A small binder for this bacterial ACT domain-containing protein faces a mixed chemical problem: the site combines oily side chains, charged groups and exposed strand backbone, and any polar group that loses its water needs a new partner.

The target sequence is: MISQLTVFLANEKGRLAAASRVLSDAGINMQALFIADTADFGIVRIFCDTPALAAAKLAEAGFRATITPVIAVSVADEPGTLARLLEFCHQSSMNIEYGYCFAAGDGRAIDVLKIEGEGAEEALAAAGFKVLAPEEVYVVDPS

The starting 65-residue minibinder is: GLEERVERQVRLAEEAAKIFAELQGYTDVEVKAEQISEDIVAIYITFSSEKRSARIIDIHNFKRR

Folding the sequences together gives this model.
């Protein structure tokens, strides 16, 4: 699995821009940014380089940030490949909580999935999907 | 209902996309939602500027089982 940065911004507008500035000021490259919530404003999902450093920088700035393990799959960057992945997950009784997709360049896209339960990563690999390791998708944190 | 939940998530996707566009130097953002299965909505986000464009898809399951 790979590391998604998760930031909790309950009940305060403008904090998203402030959190984003923390990462920008730290020189951390951000590849994608999403908001999800059951309230006005609460959960931001960030796909970025050095996610543990990013979480630490946000904590130093007073934000609550955690790392969420998610599955990354490489697909051809063309119509229908995301739908086929989602269909396989549905047919395999995988409960997709959320996901996102972005271009990786060179004709490839990265599909990111948060799937409830166990065994999803292994099932995807067994079905022939290219499951990605951290070093294939972002600059990993130094040891 | 489902329709209201989707509309709220689209507004949140627009807010996130605006911030991301400013950080990445895109000048235009287009957002379109599509229901792709009974419970899953895909929000397609297209970023553009004079020299480049990018596409991100934001995927939400409104029935978590």
């Amino acid at each position: 699995m790979i590391s998604q940065l998760t930031v909790f911004l309950a009940n305060e507008k403008g904090r998203l821009a402030a959190a984003s500035r923390v990462l920008s000021d730290a020189g951390i490259n951000m590849q994608a940014l999403f908001i999800a919530d059951t309230a006005d404003f609460g959960i931001v999902r960030i796909f970025c380089d050095t996610p543990a450093l990013a979480a630490a920088k946000l904590a130093e700035a007073g934000f609550r940030a955690t790392i969420t393990p998610v599955i990354a799959v490489s697909v051809a960057d063309e119509p229908g490949t995301l739908a086929r992945l989602l269909e396989f997950c549905h047919q395999s009784s995988m409960n997709i909580e959320y996901g996102y997709c972005f271009a990786a360049g060179d004709g490839r896209a990265i599909d990111v999935l948060k799937i409830e339960g166990e065994g999803a990563e292994e099932a995807l690999a067994a079905a022939g999907f290219k499951v990605l390791a951290p070093e294939e998708v972002y600059v990993v944190d130094p040891s | 209902g489902l329709e209201e939940r989707v509309e709220r998530q689209v507004r949140l996707a627009e807010e996130a996309a605006k911030i991301f566009a400013e950080l990445q130097g895109y000048t235009d953002v287009e957002v379109k939602a599509e229901q792709i299965s009974e419970d899953i909505v895909a929000i397609y986000i297209t970023f553009s500027s004079e020299k480049r464009s990018a596409r991100i898809i934001d995927i939400h399951n409104f029935k978590r089982r």

All structures and effects here come from computation, not experiment. The binder's first helix lies along the target's Met30 to Asp37, while its third strand makes backbone hydrogen bonds to the target's Gly99 and Cys101. Each round alters the best design so far, and only improvements are carried forward.

Binder Glu3 has no steady target contact, while Asp58 rests against the target's Phe34. With glutamate 3 to lysine and aspartate 58 to histidine, does the binder still hold on as well? No, it is predicted to hold far less well, and no reliable bound arrangement emerges. Both substitutions remove negative charge, but their effects cannot be separated.

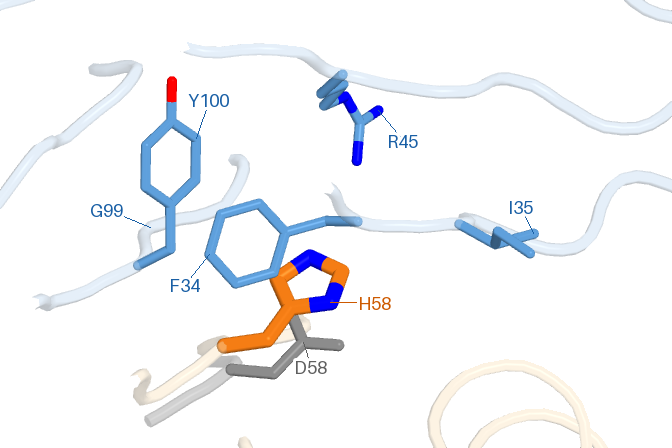
Aspartate 58 to histidine, with the old side chain gray, the new one orange, and target residues including Phe34 and Tyr100 blue. The close-ups each come from a single predicted structure, whose polar contacts are dashed; the text goes by what most predictions agree on, which may be fewer bonds.

Binder Val6 makes no lasting contact, and Gln24 hydrogen-bonds to the backbone of the target's Met30. Are valine 6 to isoleucine and glutamine 24 to lysine likely to harm binding? No, they are predicted to help, and both are kept. Lys24 retains the backbone bond and adds one to the target's Asn29. That plausibly explains the gain, although Ile6, still off the interface, could contribute indirectly.

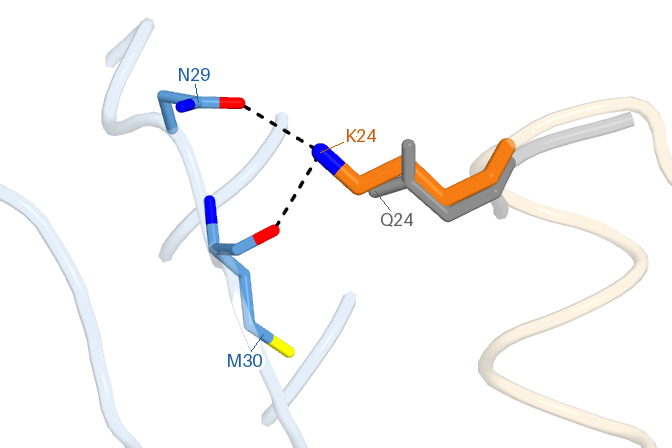
Glutamine 24 to lysine beside the target's Asn29 and Met30.

Binder Lys24 now bonds to the target's Asn29 and Met30, Ile56 touches its Ala32 and Phe34, and Asp58 also meets Phe34. Do lysine 24 to leucine, isoleucine 56 to tryptophan and aspartate 58 to tyrosine improve binding? No, predicted binding is far worse, with no dependable placement. Leucine cannot make lysine's side-chain hydrogen bonds, and two large rings may crowd the strand.

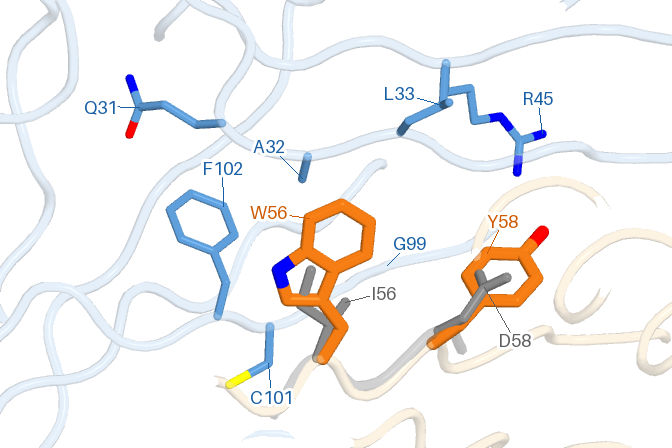
Isoleucine 56 to tryptophan and aspartate 58 to tyrosine, laid onto the earlier design's pose near the target's Ala32, Arg45 and Phe102.

Binder Leu12 touches the target's Ile35 and Asp37, Lys24 bonds to its Asn29 and Met30, and Ile59 meets its Leu82 and pairs with Gly99. Do leucine 12 to lysine, lysine 24 to glutamate and isoleucine 59 to histidine make a better or a worse binder? A far worse one is predicted, with no convincing complex. Two oily contacts turn polar and a hydrogen-bond donor disappears, and any of these could be responsible.

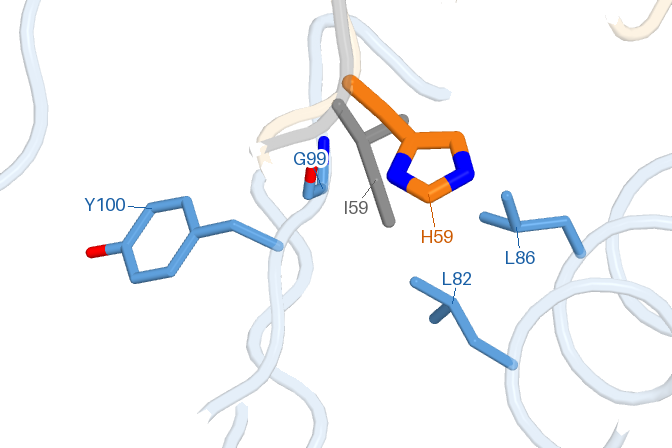
Isoleucine 59 to histidine near the target's Leu82, Leu86 and Gly99.

Binder Ala16 sits against the target's Leu33, Phe34 and Ile35, Asp28 in the first strand has no steady partner, and Asp58 meets the target's Phe34. Do alanine 16 to leucine, aspartate 28 to glutamate and aspartate 58 to tryptophan raise, lower or preserve binding? They sharply lower predicted binding, leaving the binder's position uncertain. Enlarging two side chains around the same target ring may demand too much room.

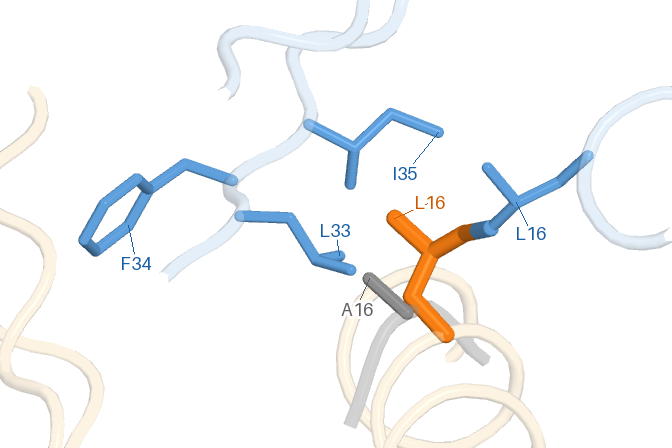
Alanine 16 to leucine beside the target's Leu33, Phe34 and Ile35.

Binder Phe20 spans the target's Met30, Gln31, Ala32 and Leu33, while Asp58 touches its Phe34. Is the effect of phenylalanine 20 to serine with aspartate 58 to asparagine enhancing, neutral or detrimental? It is strongly detrimental to modelled affinity, and no clear binding mode remains. Serine is too small to replace the ring's broad surface, a likely cause, though not an isolated one.

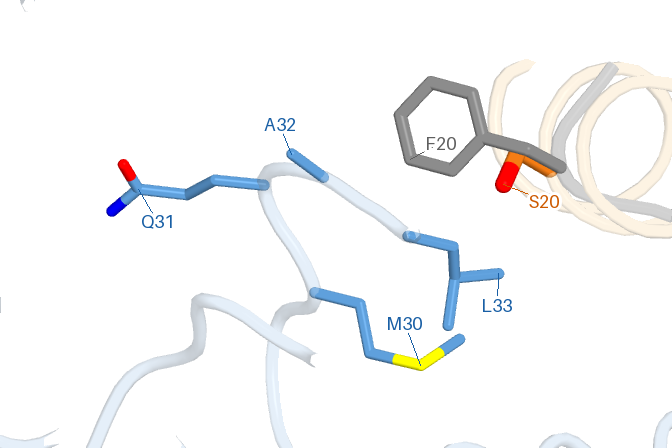
Phenylalanine 20 to serine alongside the target's Met30 through Leu33.

Binder Leu23 grazes the target's Ser20, Ser24 and Met30, Lys24 bonds to its Asn29 and Met30, and Arg64 in the binder's tail has no steady contact. After leucine 23 to tryptophan, lysine 24 to isoleucine and arginine 64 to leucine, does the binder hold on as well? No, its predicted hold is much weaker, and it cannot be placed reliably. Lost hydrogen bonds and added bulk on the helix are both plausible causes.

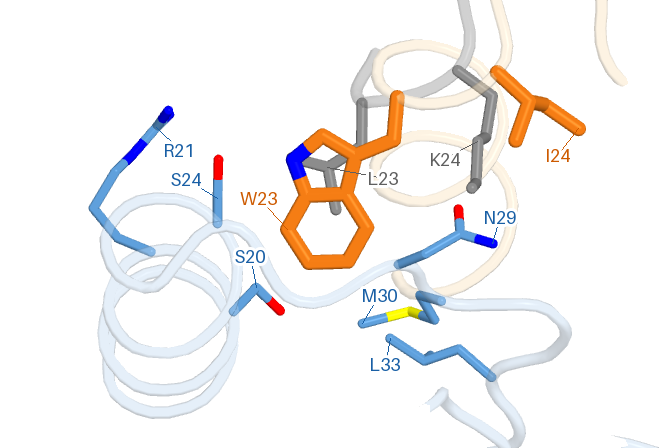
Leucine 23 to tryptophan and lysine 24 to isoleucine near the target's Ser20, Ser24, Asn29 and Met30.

Is arginine 64 to glutamate, reversing the charge of that unengaged tail residue, likely to be harmful? No, it is predicted to be neutral, and arginine stays. Glu64 finds no steady partner either, which probably explains the indifference.

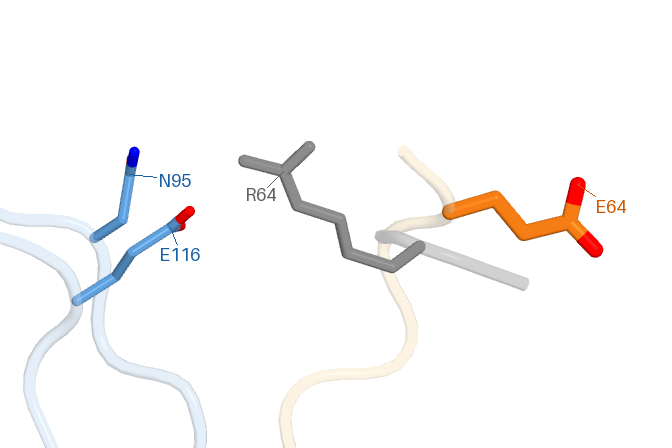
Arginine 64 to glutamate near the target's Asn95 and Glu116.

Binder Leu12 and Glu15 both touch the target's Ile35, and Leu12 also reaches its Asp37. Do leucine 12 to isoleucine and glutamate 15 to glutamine strengthen binding? No, computed binding falls steeply, without a trustworthy bound structure. Isoleucine branches closer to the backbone and may suit this helix less well, but the contacts do not explain so large a loss.

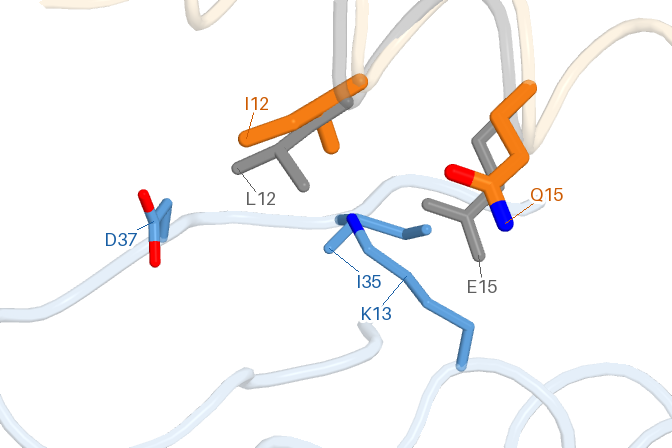
Leucine 12 to isoleucine and glutamate 15 to glutamine near the target's Lys13, Ile35 and Asp37.

Binder Ile56, on the third strand, contacts the target's Ala32 and Phe34. Does isoleucine 56 to phenylalanine give a better or a worse binder? Neither, as predicted binding stays comparable, and isoleucine remains. The ring keeps both contacts and reaches the target's Phe102, but binder Ala16 loses touch with Phe34, so gain and loss may cancel.

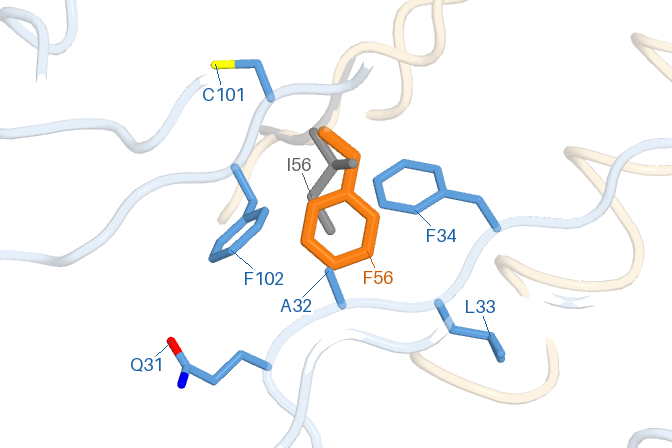
Isoleucine 56 to phenylalanine among the target's Ala32, Phe34 and Phe102.

Binder Phe20 covers the target's Met30 through Leu33, while Arg55 brushes its Cys101, Phe102 and Ala103. Do phenylalanine 20 to methionine and arginine 55 to leucine raise, lower or preserve binding? They greatly lower it in the prediction. Met20 reaches only the target's Ala32 and Leu33, Leu55 remains marginal, and binder Ala16 and Ile19 lose contacts too. A flexible chain may seat the helix less well than a flat ring, though the other substitution could share the blame.

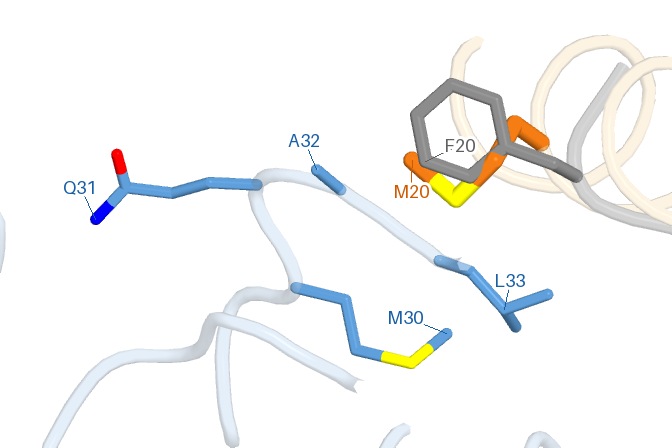
Phenylalanine 20 to methionine beside the target's Met30 through Leu33.

Binder Arg8 forms a salt bridge with the target's Asp37, and Leu12 touches its Ile35 and Asp37. Are arginine 8 to phenylalanine and leucine 12 to methionine enhancing, neutral or detrimental? Together they are highly detrimental to predicted affinity. Phe8 still touches the aspartate but cannot complement its charge, and Met12 retains only the Ile35 contact. Both changes may loosen this end of the helix.

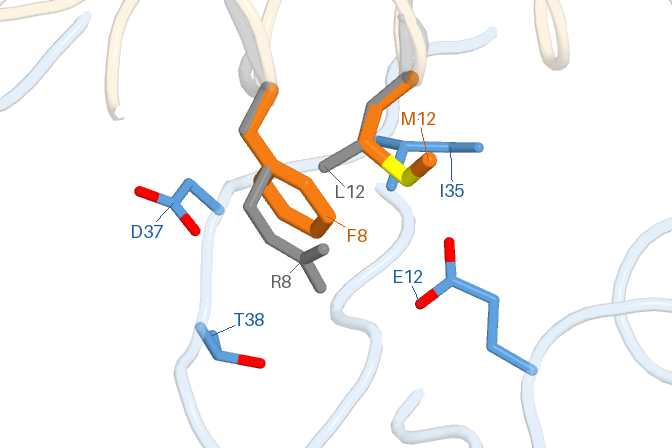
Arginine 8 to phenylalanine and leucine 12 to methionine near the target's Ile35 and Asp37.

Binder Ala42, on the second strand, makes no steady target contact. Does the alanine 42 to leucine variant hold on as well as before? Yes, and it is predicted to hold better, becoming the best design so far. Leu42 reaches the target's Leu82. This lone substitution earns the credit, probably because the longer side chain buries oily surface that alanine cannot reach.

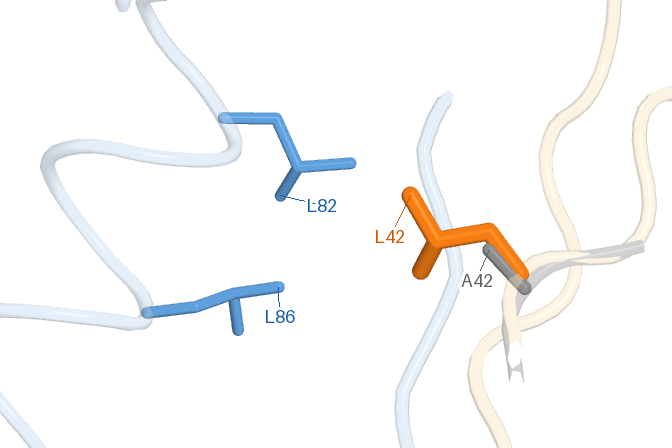
Alanine 42 to leucine near the target's Leu82 and Leu86.

Binder Arg55 skims the target's Cys101 through Ala103, and Asn61 hydrogen-bonds to the backbone of its Ile96. Are arginine 55 to isoleucine and asparagine 61 to tyrosine likely to be harmful? Yes, they are predicted to be very harmful. Ile55 stays peripheral, Tyr61 lies against the target's Ile96 and Glu97 without the bond, and binder Ile57 loses its packing against Cys101 of the target. Added bulk seems a poor exchange for a well-placed polar group.

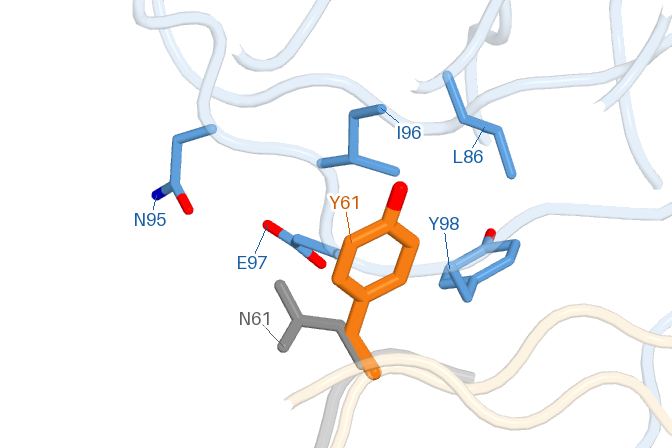
Asparagine 61 to tyrosine beside the target's Ile96 and Glu97.

Binder Glu15 leans on the target's Ile35, while Arg64 remains unengaged. Do glutamate 15 to aspartate and arginine 64 to leucine improve binding? No, predicted binding stays about the same, and neither is kept. Asp15 trades Ile35 for a salt bridge with the target's Lys13, and Leu64 meets its Glu97. Binder Ile57 loses packing against the target's Cys101, so the changes may offset one another.

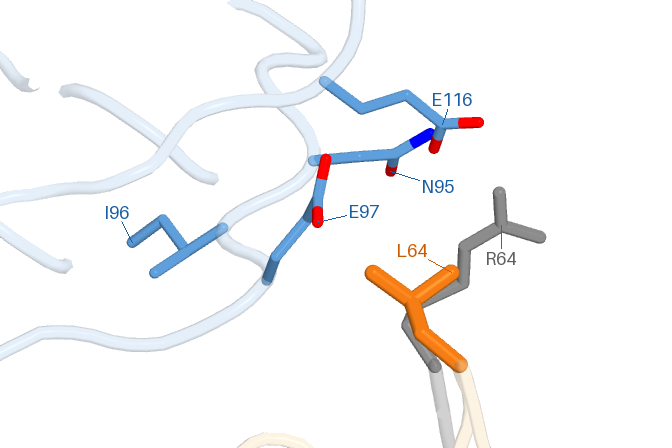
Arginine 64 to leucine near the target's Asn95, Glu97 and Glu116.

Binder Asp58 lies against the target's Phe34, and neither Arg64 nor Arg65 has a steady partner. Do aspartate 58 to leucine, arginine 64 to leucine and arginine 65 to glutamine make a better or a worse binder? A better one is predicted, and all three are carried forward. Binder Leu58 and His60 now touch Phe34, Leu64 meets the target's Asn95, Glu97 and Glu116, and Gln65 grazes Glu97. Binder Gln9 loses its hydrogen bond, and Ala16 loses some packing. Leucine plausibly suits an aromatic neighbor better than the polar or bulky residues tried at 58, but no variant isolates its contribution.

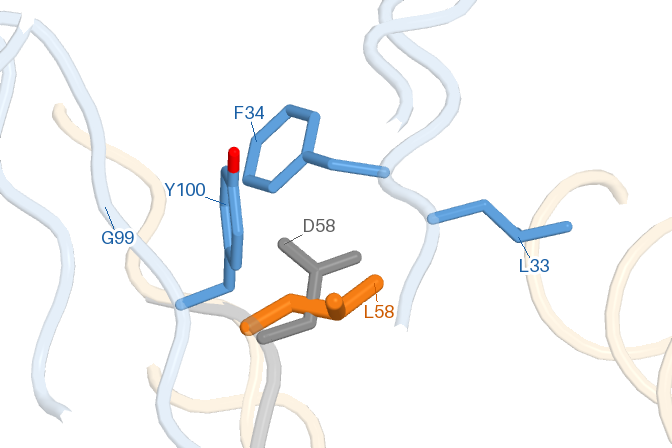
Aspartate 58 to leucine beside the target's Phe34 and Tyr100.

Binder Ile57 touches the target's Leu82 and pairs with its Cys101 backbone, while Gln65 brushes its Glu97. Do isoleucine 57 to methionine and glutamine 65 to asparagine raise, lower or preserve binding? They lower computed binding substantially. Met57 keeps both interactions, Asn65 bonds to the Glu97 backbone, and other contacts appear, although binder His60 leaves the target's Phe34. The contacts do not readily explain the drop, though isoleucine's preference for strands may matter.

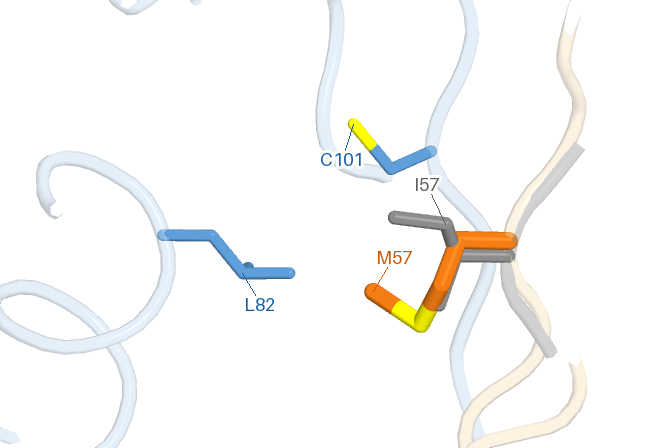
Isoleucine 57 to methionine beside the target's Leu82 and Cys101.

Binder Arg8 pairs its charge with the target's Asp37, and Asn61 bonds to its Ile96 backbone. Is arginine 8 to glutamine with asparagine 61 to lysine enhancing, neutral or detrimental? It is severely detrimental to expected affinity. Gln8 has no steady contact, Lys61 bonds to the target's Asn95 instead, and binder His60 and Leu64 lose contacts while Ile59 gains some. Giving up both original polar anchors probably outweighs the gains.

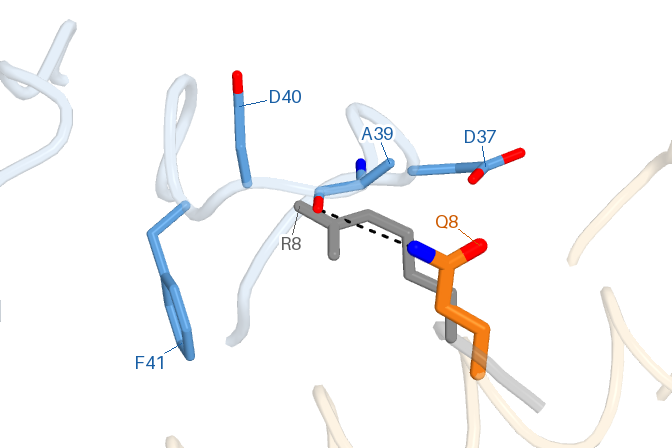
Arginine 8 to glutamine near the target's Asp37, Asp40 and Phe41.

Binder Ile19 touches the target's Leu16 and Ala17, Phe20 covers its Met30 through Leu33, and binder Lys32 has no steady contact. With isoleucine 19 to valine, phenylalanine 20 to leucine and lysine 32 to serine, does the binder hold on as well? No, it is predicted to hold less well. Val19 keeps its partners and adds the target's Leu33, but Leu20 touches only Leu33, and binder His60 leaves the target's Phe34. The missing ring is again a likely cause.

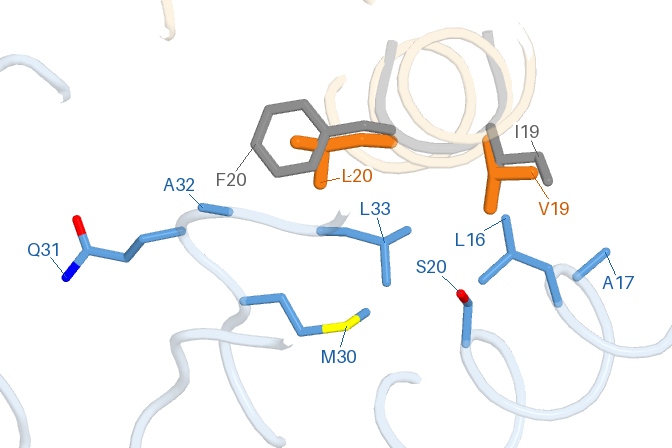
Isoleucine 19 to valine and phenylalanine 20 to leucine near the target's Leu16, Ala17 and Met30 through Leu33.

The best design overall carries Ile6, Lys24, Leu42, Leu58, Leu64 and Gln65. Its interface is modelled with confidence, and it is predicted to bind far better than the start.

Its sequence is: GLEERIERQVRLAEEAAKIFAELKGYTDVEVKAEQISEDIVLIYITFSSEKRSARIILIHNFKLQ

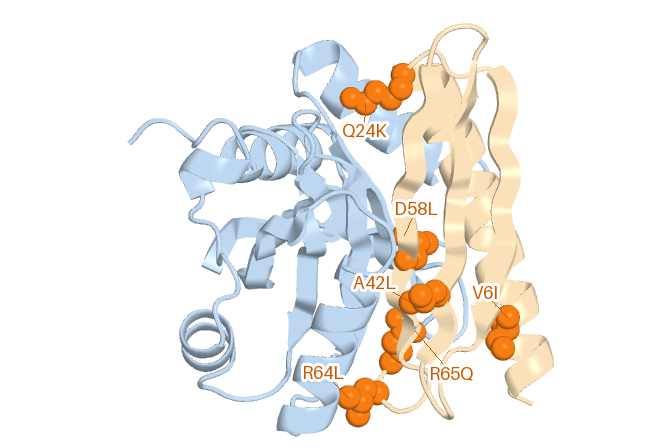
The final complex, with the target pale blue, the binder pale orange, and side chains that differ from the start as orange spheres.

The predictions favor an oily center flanked by polar anchors. On the binder's helix, that means arginine at 8 for the target's Asp37, leucine at 12, a small residue at 16, an aromatic ring at 20 across the target's Met30 through Leu33, and a donor such as lysine at 24 for its Asn29 and Met30. On the binder's sheet, they favor isoleucines at 57 and 59 pairing with the target's Cys101 and Gly99 backbone, leucine at 42 against its Leu82, leucine at 58 against its Phe34, and asparagine at 61 for its Ile96 backbone.

Binder positions 56 and 64 tolerate some variety. The predictions discourage shrinking the ring at 20, removing the polar anchors at 8, 24 and 61, or putting large rings at 58, although these warnings all rest on substitutions made in combination.